# Fitting a helical minibinder to a MarR-type protein

A site that mixes exposed hydrophobic side chains with clusters of carboxylates poses two chemical problems. A binder has to cover the nonpolar surface closely, and it has to offer the charged groups partners that repay the loss of water. The target here was an HTH MarR-type domain-containing protein from a marine metagenome. All structures and outcomes below were computed, and real binding may differ.

Target sequence: MECGELIKQYLLNLLVVFRKNIRGQKYTLQQILILATIPDKGMDLTSLAEKIGVDNSTVTRLVDGMVRLDLVDKKKSYLDKRITIVSLTEKGDQTSEEIEKKLDIIGEEIFNQISMEHQNDIKESLLSFHWALLKYNNKV

Starting binder: MSEETKEQIKKLKKMIKRLEIIIEFLRRIIEKIFQENPDRGDPKAAEIIIILQRIIRRLRRIIRFLRKKLEELER

The binder began as two helices joined by a loop. The loop and nearby helical turns lay against the target's Leu127, Trp131 and Leu134, while arginines along helix 2 faced the target's Asp93, Glu100 and Asp104. Each round made replacements in the binder and was compared with the running best, initially this starting design.

## Round 1

E20R, R61H and K68F together were predicted to boost binding, and the variant became the running best. Where Glu20 had only grazed the target's Lys41, Arg20 formed a salt bridge with the target's Asp40, despite the like charge of Lys41 nearby. His61 traded the arginine's salt bridges to the target's Asp93 and Glu100 for a hydrogen bond to Asp93, still packing against Glu97. Phe68 gave up the lysine's salt bridge to the target's Glu90 and lay across Thr89 and Glu90. The gain could not be assigned to any one replacement.

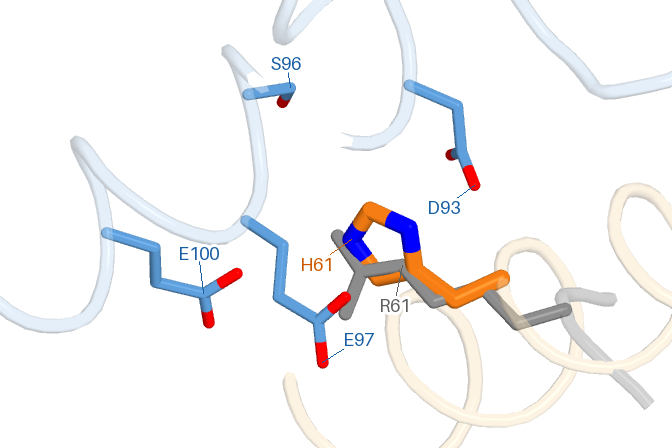
R61H beside the target's Asp93, Ser96, Glu97 and Glu100, with the old side chain gray, the new one orange and target residues blue. These views use one predicted model apiece and draw its polar contacts as dashes; a bond that most other predictions lack is treated as absent in the text.

## Round 2

F68M lowered predicted affinity and was dropped. Phe68 had rested on the target's Thr89 and Glu90, but with methionine the binder could not be placed reliably. Both side chains are hydrophobic, so this lone replacement suggested that the flat, rigid ring mattered.

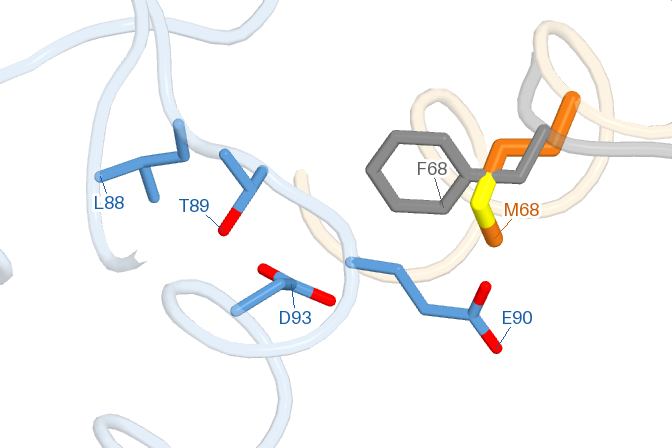
F68M with the target's Leu88, Thr89, Glu90 and Asp93.

## Round 3

R20Y with E47H gave a large predicted loss. Arg20 had paired with the target's Asp40, and Glu47 had packed against the target's Leu127. The variant had no dependable pose to inspect. Tyrosine cannot form a salt bridge, a plausible cost, though the histidine may have contributed.

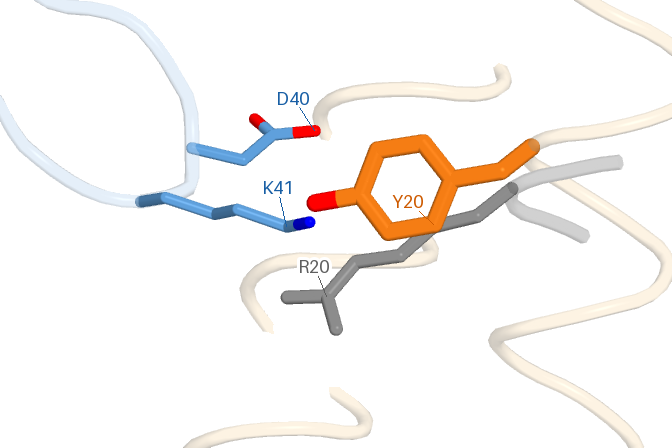
R20Y near the target's Asp40 and Lys41.

## Round 4

With R20K, G41K and A45L, predicted affinity fell sharply. No convincing complex emerged. Lysine kept the charge at binder position 20 but lacked arginine's broad hydrogen-bonding group. The other replacements added bulk where Gly41 had bonded through its backbone to the target's Ser128 and Ala45 had sat against the target's Trp131, so crowding was also possible.

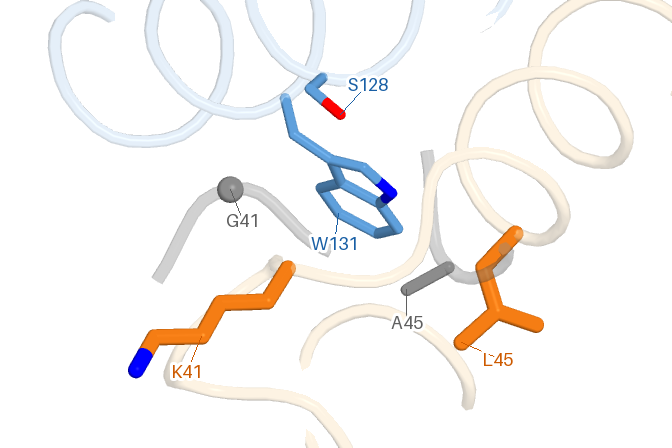
G41K and A45L by the target's Ser128 and Trp131.

## Round 5

R60H alone produced a predicted gain and was carried forward. Arg60 had packed against the target's Pro39 and Asp40. His60 kept that packing and added hydrogen bonds to the side chain and backbone of Asp40. The compact imidazole apparently placed its polar atoms better against this target loop than the long arginine had.

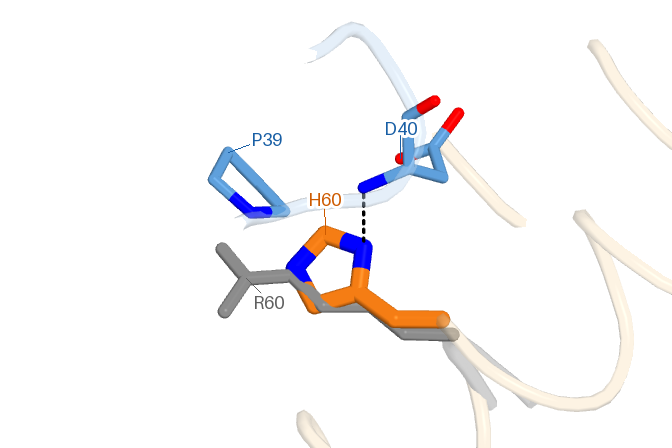
R60H against the target's Pro39 and Asp40.

## Round 6

D39G, G41D and I63V left predicted binding essentially unchanged, and the running best stood. Binder position 39 was marginal to the interface before and after. Asp41 hydrogen-bonded to the target's Ser128, as the glycine backbone had, and Val63 touched the target's Asp40, as isoleucine had. Elsewhere, the binder's Ala46 left the target's Leu127 and its Arg58 lost a salt bridge to Glu97, without evident net cost.

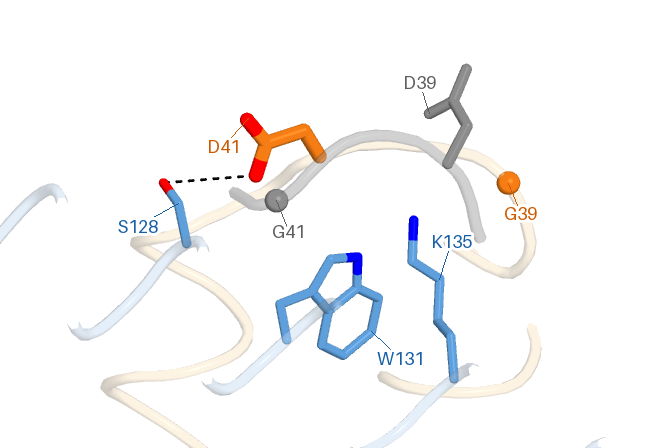
G41D and D39G near the target's Ser128, Trp131 and Lys135.

## Round 7

R20S, F34Y and R64Y were predicted to diminish binding greatly. Arg20 had paired with the target's Asp40, and Phe34 had nestled among the target's Trp131, Leu134, Lys135 and Asn138. Arg64 had bridged to the target's Asp93 while hydrogen-bonding to the backbone of Ile38 and Pro39. Removing these charges or burying a new hydroxyl could each have been costly, but the modelled pose was too uncertain to tell.

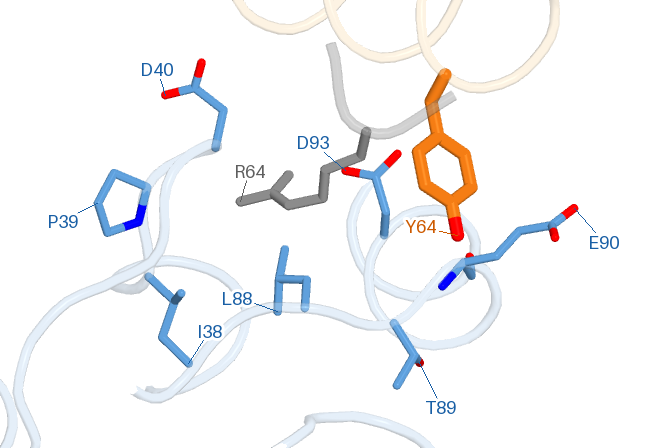
R64Y among the target's Ile38, Pro39, Asp40, Leu88, Thr89, Glu90 and Asp93.

## Round 8

Predicted affinity rose with R40E, G41D and R67M, and all three were kept. The binder's Arg40 had hardly reached the target's Trp131, whereas Glu40 made a backbone hydrogen bond to it. Asp41 again took over the bond to the target's Ser128. Met67 lost the arginine's hydrogen bond to the backbone of the target's Asp40, while the binder's His61 gained contact with Ser96. Since G41D had also appeared in a neutral round, it was not clearly the source of the gain.

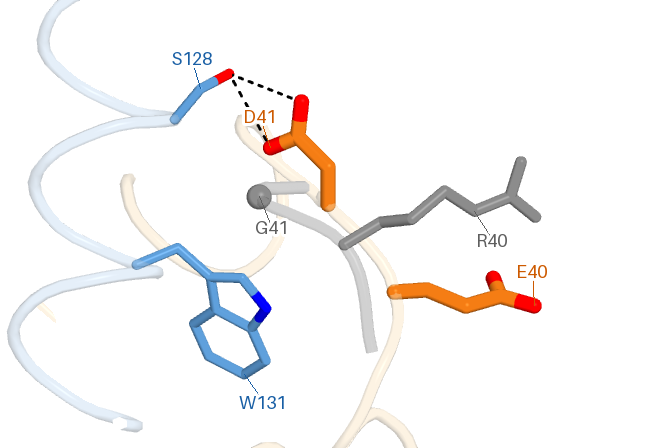
G41D and R40E beside the target's Ser128 and Trp131.

## Round 9

A46L, I50V and R64H brought a steep predicted loss. Ala46 had packed on the target's Trp131, Ile50 on its His130, and Arg64 had linked the target's Asp93 to the backbone of Ile38 and Pro39. The new complex was poorly defined. Leucine may have been too large, valine too small, or histidine too short to span the arginine's partners.

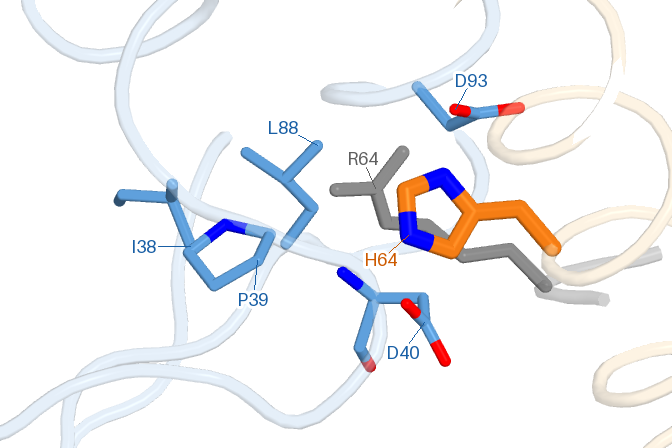
R64H with the target's Ile38, Pro39, Asp40, Leu88 and Asp93.

## Round 10

D42S and R57Q were predicted to boost binding, giving a new running best. Ser42 settled against the target's Trp131, which Asp42 had only brushed; a small neutral residue may be easier to bury beside an indole. Gln57 gave up the arginine's salt bridge to the target's Glu100 and lay loosely near it and Ala36. The binder's Ile30 and Phe34 now reached the target's Val140, and Phe34 also met Lys139. That packing may have outweighed the hydrogen bonds lost by the binder's Glu40 and Asp41.

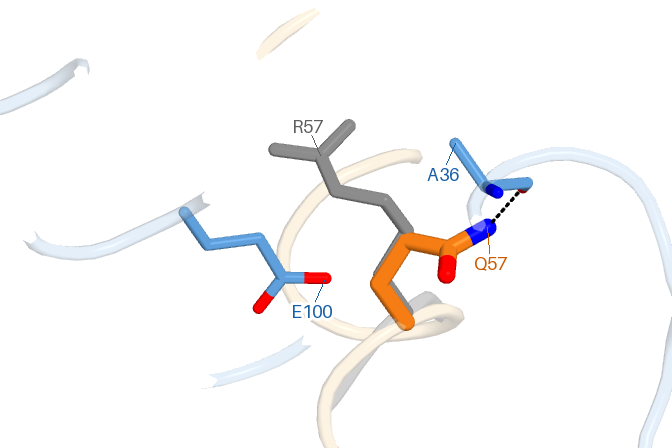
R57Q near the target's Ala36 and Glu100.

## Round 11

R20Y and H61N sent predicted affinity far down. Arg20 had paired with the target's Asp40, and His61 had hydrogen-bonded to the target's Asp93 and Glu100. As in the earlier round containing Tyr20, no trustworthy pose was found, so asparagine's own effect remained unclear.

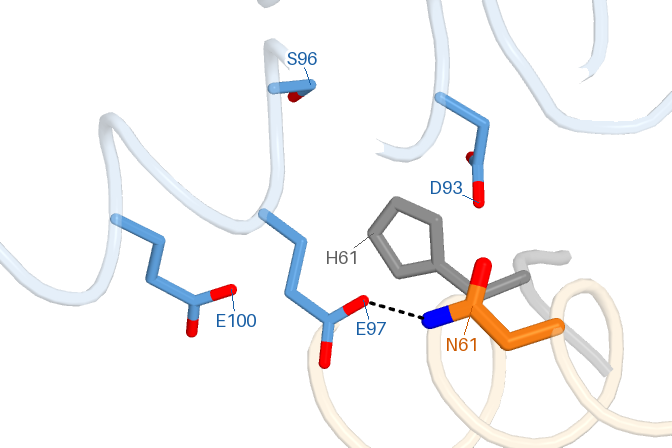
H61N among the target's Asp93, Ser96, Glu97 and Glu100.

## Round 12

I33A, A45S and I49L resulted in a predicted loss. Binder position 33 stayed peripheral. Ser45 failed to hold the alanine's contact with the target's Trp131, and Leu49 packed on Trp131 where isoleucine had met Leu134. The binder's loop gained backbone hydrogen bonds, but Ile30 left the target's Val140 and Phe34 left Lys135 and Lys139. The lost packing seemed to count for more.

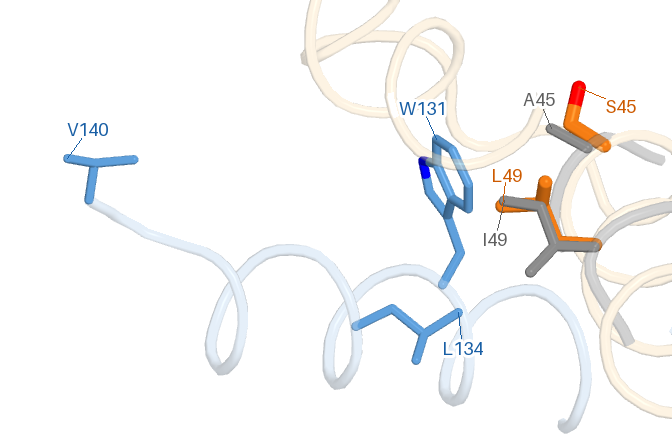
I49L and A45S with the target's Trp131, Leu134 and Val140.

## Round 13

A large predicted loss followed F34Q, A46M and E47D. Phe34 had filled a patch running from the target's Trp131 to Val140, Ala46 had fitted against its Leu127 and Trp131, and Glu47 had reached its Leu127 and Lys123. The variant's placement was unreliable. Polar glutamine probably suited the patch poorly, although methionine's bulk and aspartate's shorter reach were also candidates.

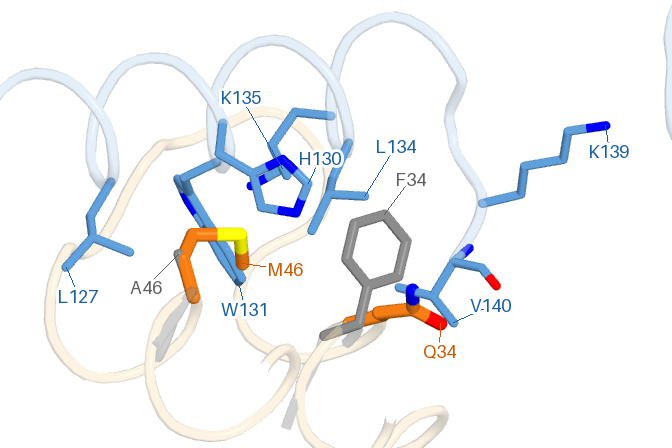
F34Q and A46M laid onto the earlier design's pose, with target residues including Leu127, Trp131, Leu134 and Val140.

## Round 14

A45Y, E47V and R58K were predicted to diminish binding severely. Tyr45 still touched the target's Trp131 and Val47 its Leu127, but the salt bridges from binder positions 47 and 58 to the target's Lys123 and Glu97 disappeared. Despite new polar contacts from the loop, the binder's Ile30 and Phe34 lost packing near the target's C-terminus. The bulky tyrosine may have shifted this end of the binder.

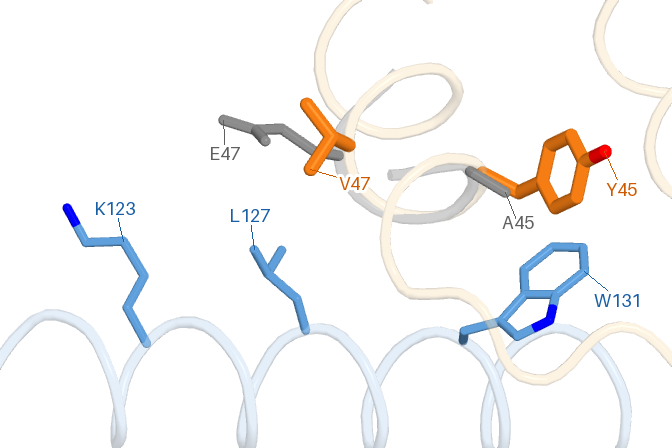
E47V and A45Y by the target's Lys123, Leu127 and Trp131.

## Round 15

Predicted affinity fell with Q57K and I63T. Lys57 restored a salt bridge to the target's Glu100 and packed on Ala36, while Thr63 kept the isoleucine's contact with the target's Asp40. The local contacts therefore did not explain the loss. Farther away, the binder's Ile30 and Phe34 again slipped off the target's Val140 and Lys139.

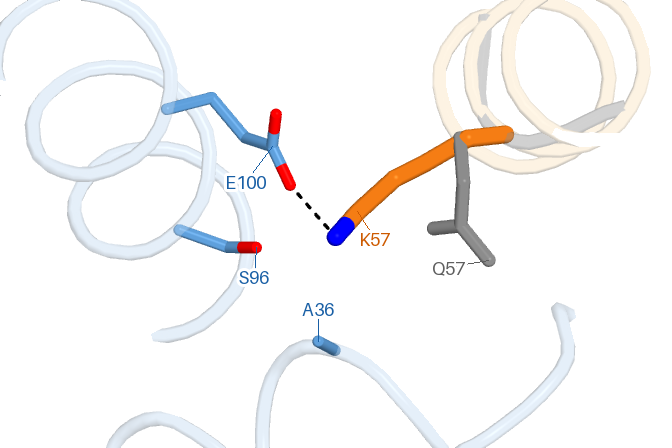
Q57K with the target's Ala36, Ser96 and Glu100.

## Round 16

I30L by itself was a predicted loss. Ile30 had packed against the target's Val140, but Leu30 made no lasting contact, and the binder's Phe34 lost the target's Lys139. The two side chains are isomers, so isoleucine's branching near the backbone probably provided the fit.

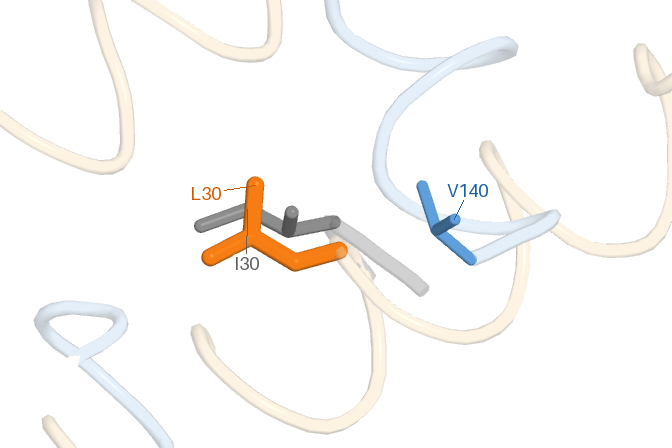
I30L beside the target's Val140.

## Round 17

E47A, H61R and M67Q cut predicted affinity heavily. Ala47 kept contact with the target's Leu127 but lost the salt bridge to Lys123. Arg61 formed a salt bridge to the target's Glu100, giving up histidine's hydrogen bond to Asp93 and its packing on Ser96. Gln67 was as peripheral as methionine. The binder's Ile30 and Phe34 both left the target's Val140. The result was consistent with a preference for His61, without isolating it.

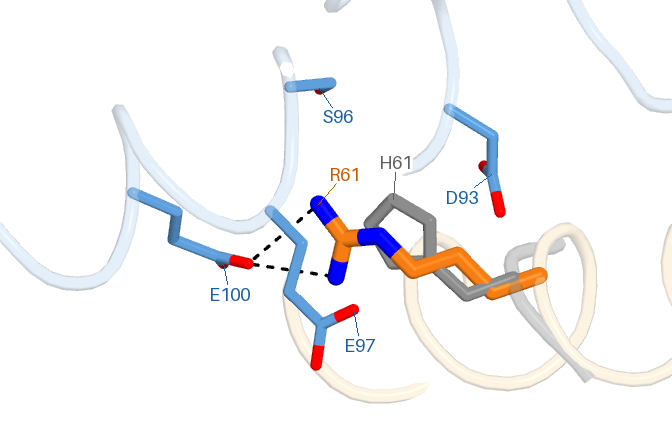
H61R facing the target's Asp93, Ser96, Glu97 and Glu100.

## Round 18

L19N, P38V and I63V gave a predicted gain and were retained. Binder position 19 stayed off the interface, and Val63 preserved the contact with the target's Asp40. Val38 packed on the target's Lys135, which proline had not steadily reached, and the binder's Glu40 gained backbone hydrogen bonds to Trp131 and Lys135. Removing proline may have let the loop settle, though it was never replaced alone. The binder's Asp39 lost its hydrogen bond to the target's Trp131, and Glu47 its salt bridge to Lys123.

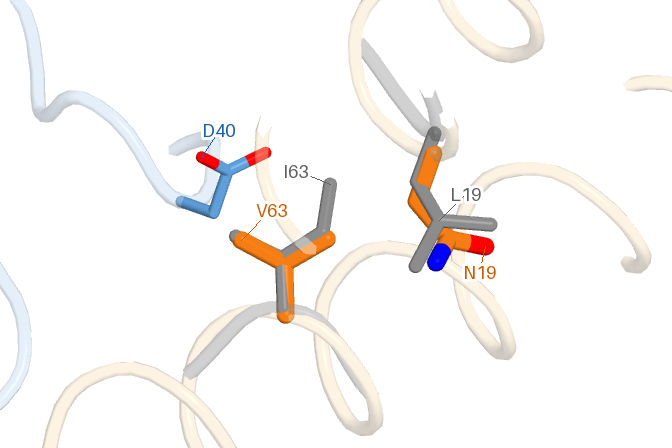
I63V and L19N, with the target's Asp40.

## The resulting design

The round 18 variant was the best overall, with a confidently modelled interface and a large predicted gain over the start. It carried E20R, R61H, K68F, R60H, R40E, G41D, R67M, D42S, R57Q, L19N, P38V and I63V.

Final binder: MSEETKEQIKKLKKMIKRNRIIIEFLRRIIEKIFQENVDEDSPKAAEIIIILQRIIQRLHHIVRFLMFKLEELER

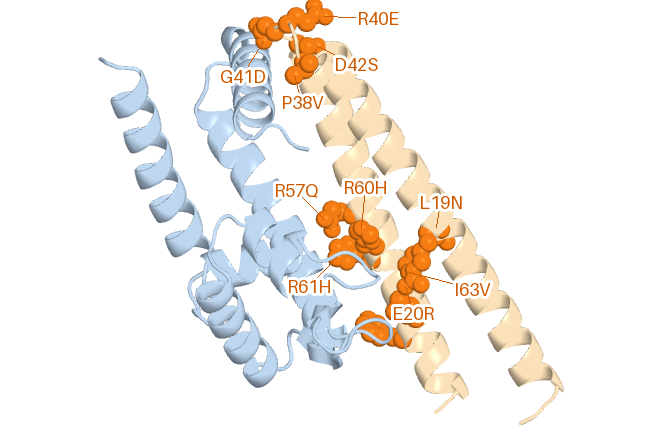
The whole final complex, with the target pale blue, the binder pale orange and side chains that differ from the start as orange spheres.

## What the target wants from a binder

Around the target's Trp131 and C-terminus, the predictions favored closely fitted packing: Phe34 in the hydrophobic patch, Ile30 against Val140, and small residues at binder positions 42, 45 and 46. Backbone hydrogen bonds from the binder's loop accompanied this packing but did not appear to substitute for it.

On the acidic side, the predictions favored His60 against the target's Asp40, His61 between its Asp93 and Glu100, and arginines at binder positions 20 and 64 to pair with Asp40 and Asp93. Neutral Gln57 sufficed, ending with a hydrogen bond to the backbone of the target's Ala36. At the edge, Phe68 was preferred to methionine over the target's Thr89 and Glu90.

The predictions argued against enlarging Ala45 or Ala46, replacing Arg20, Phe34, Glu47 or Arg64, and adding positive charge merely because a target carboxylate was near. Those cautions came from combined replacements. The cleanest evidence, at binder positions 30, 60 and 68, pointed to side-chain shape and well-placed hydrogen bonds.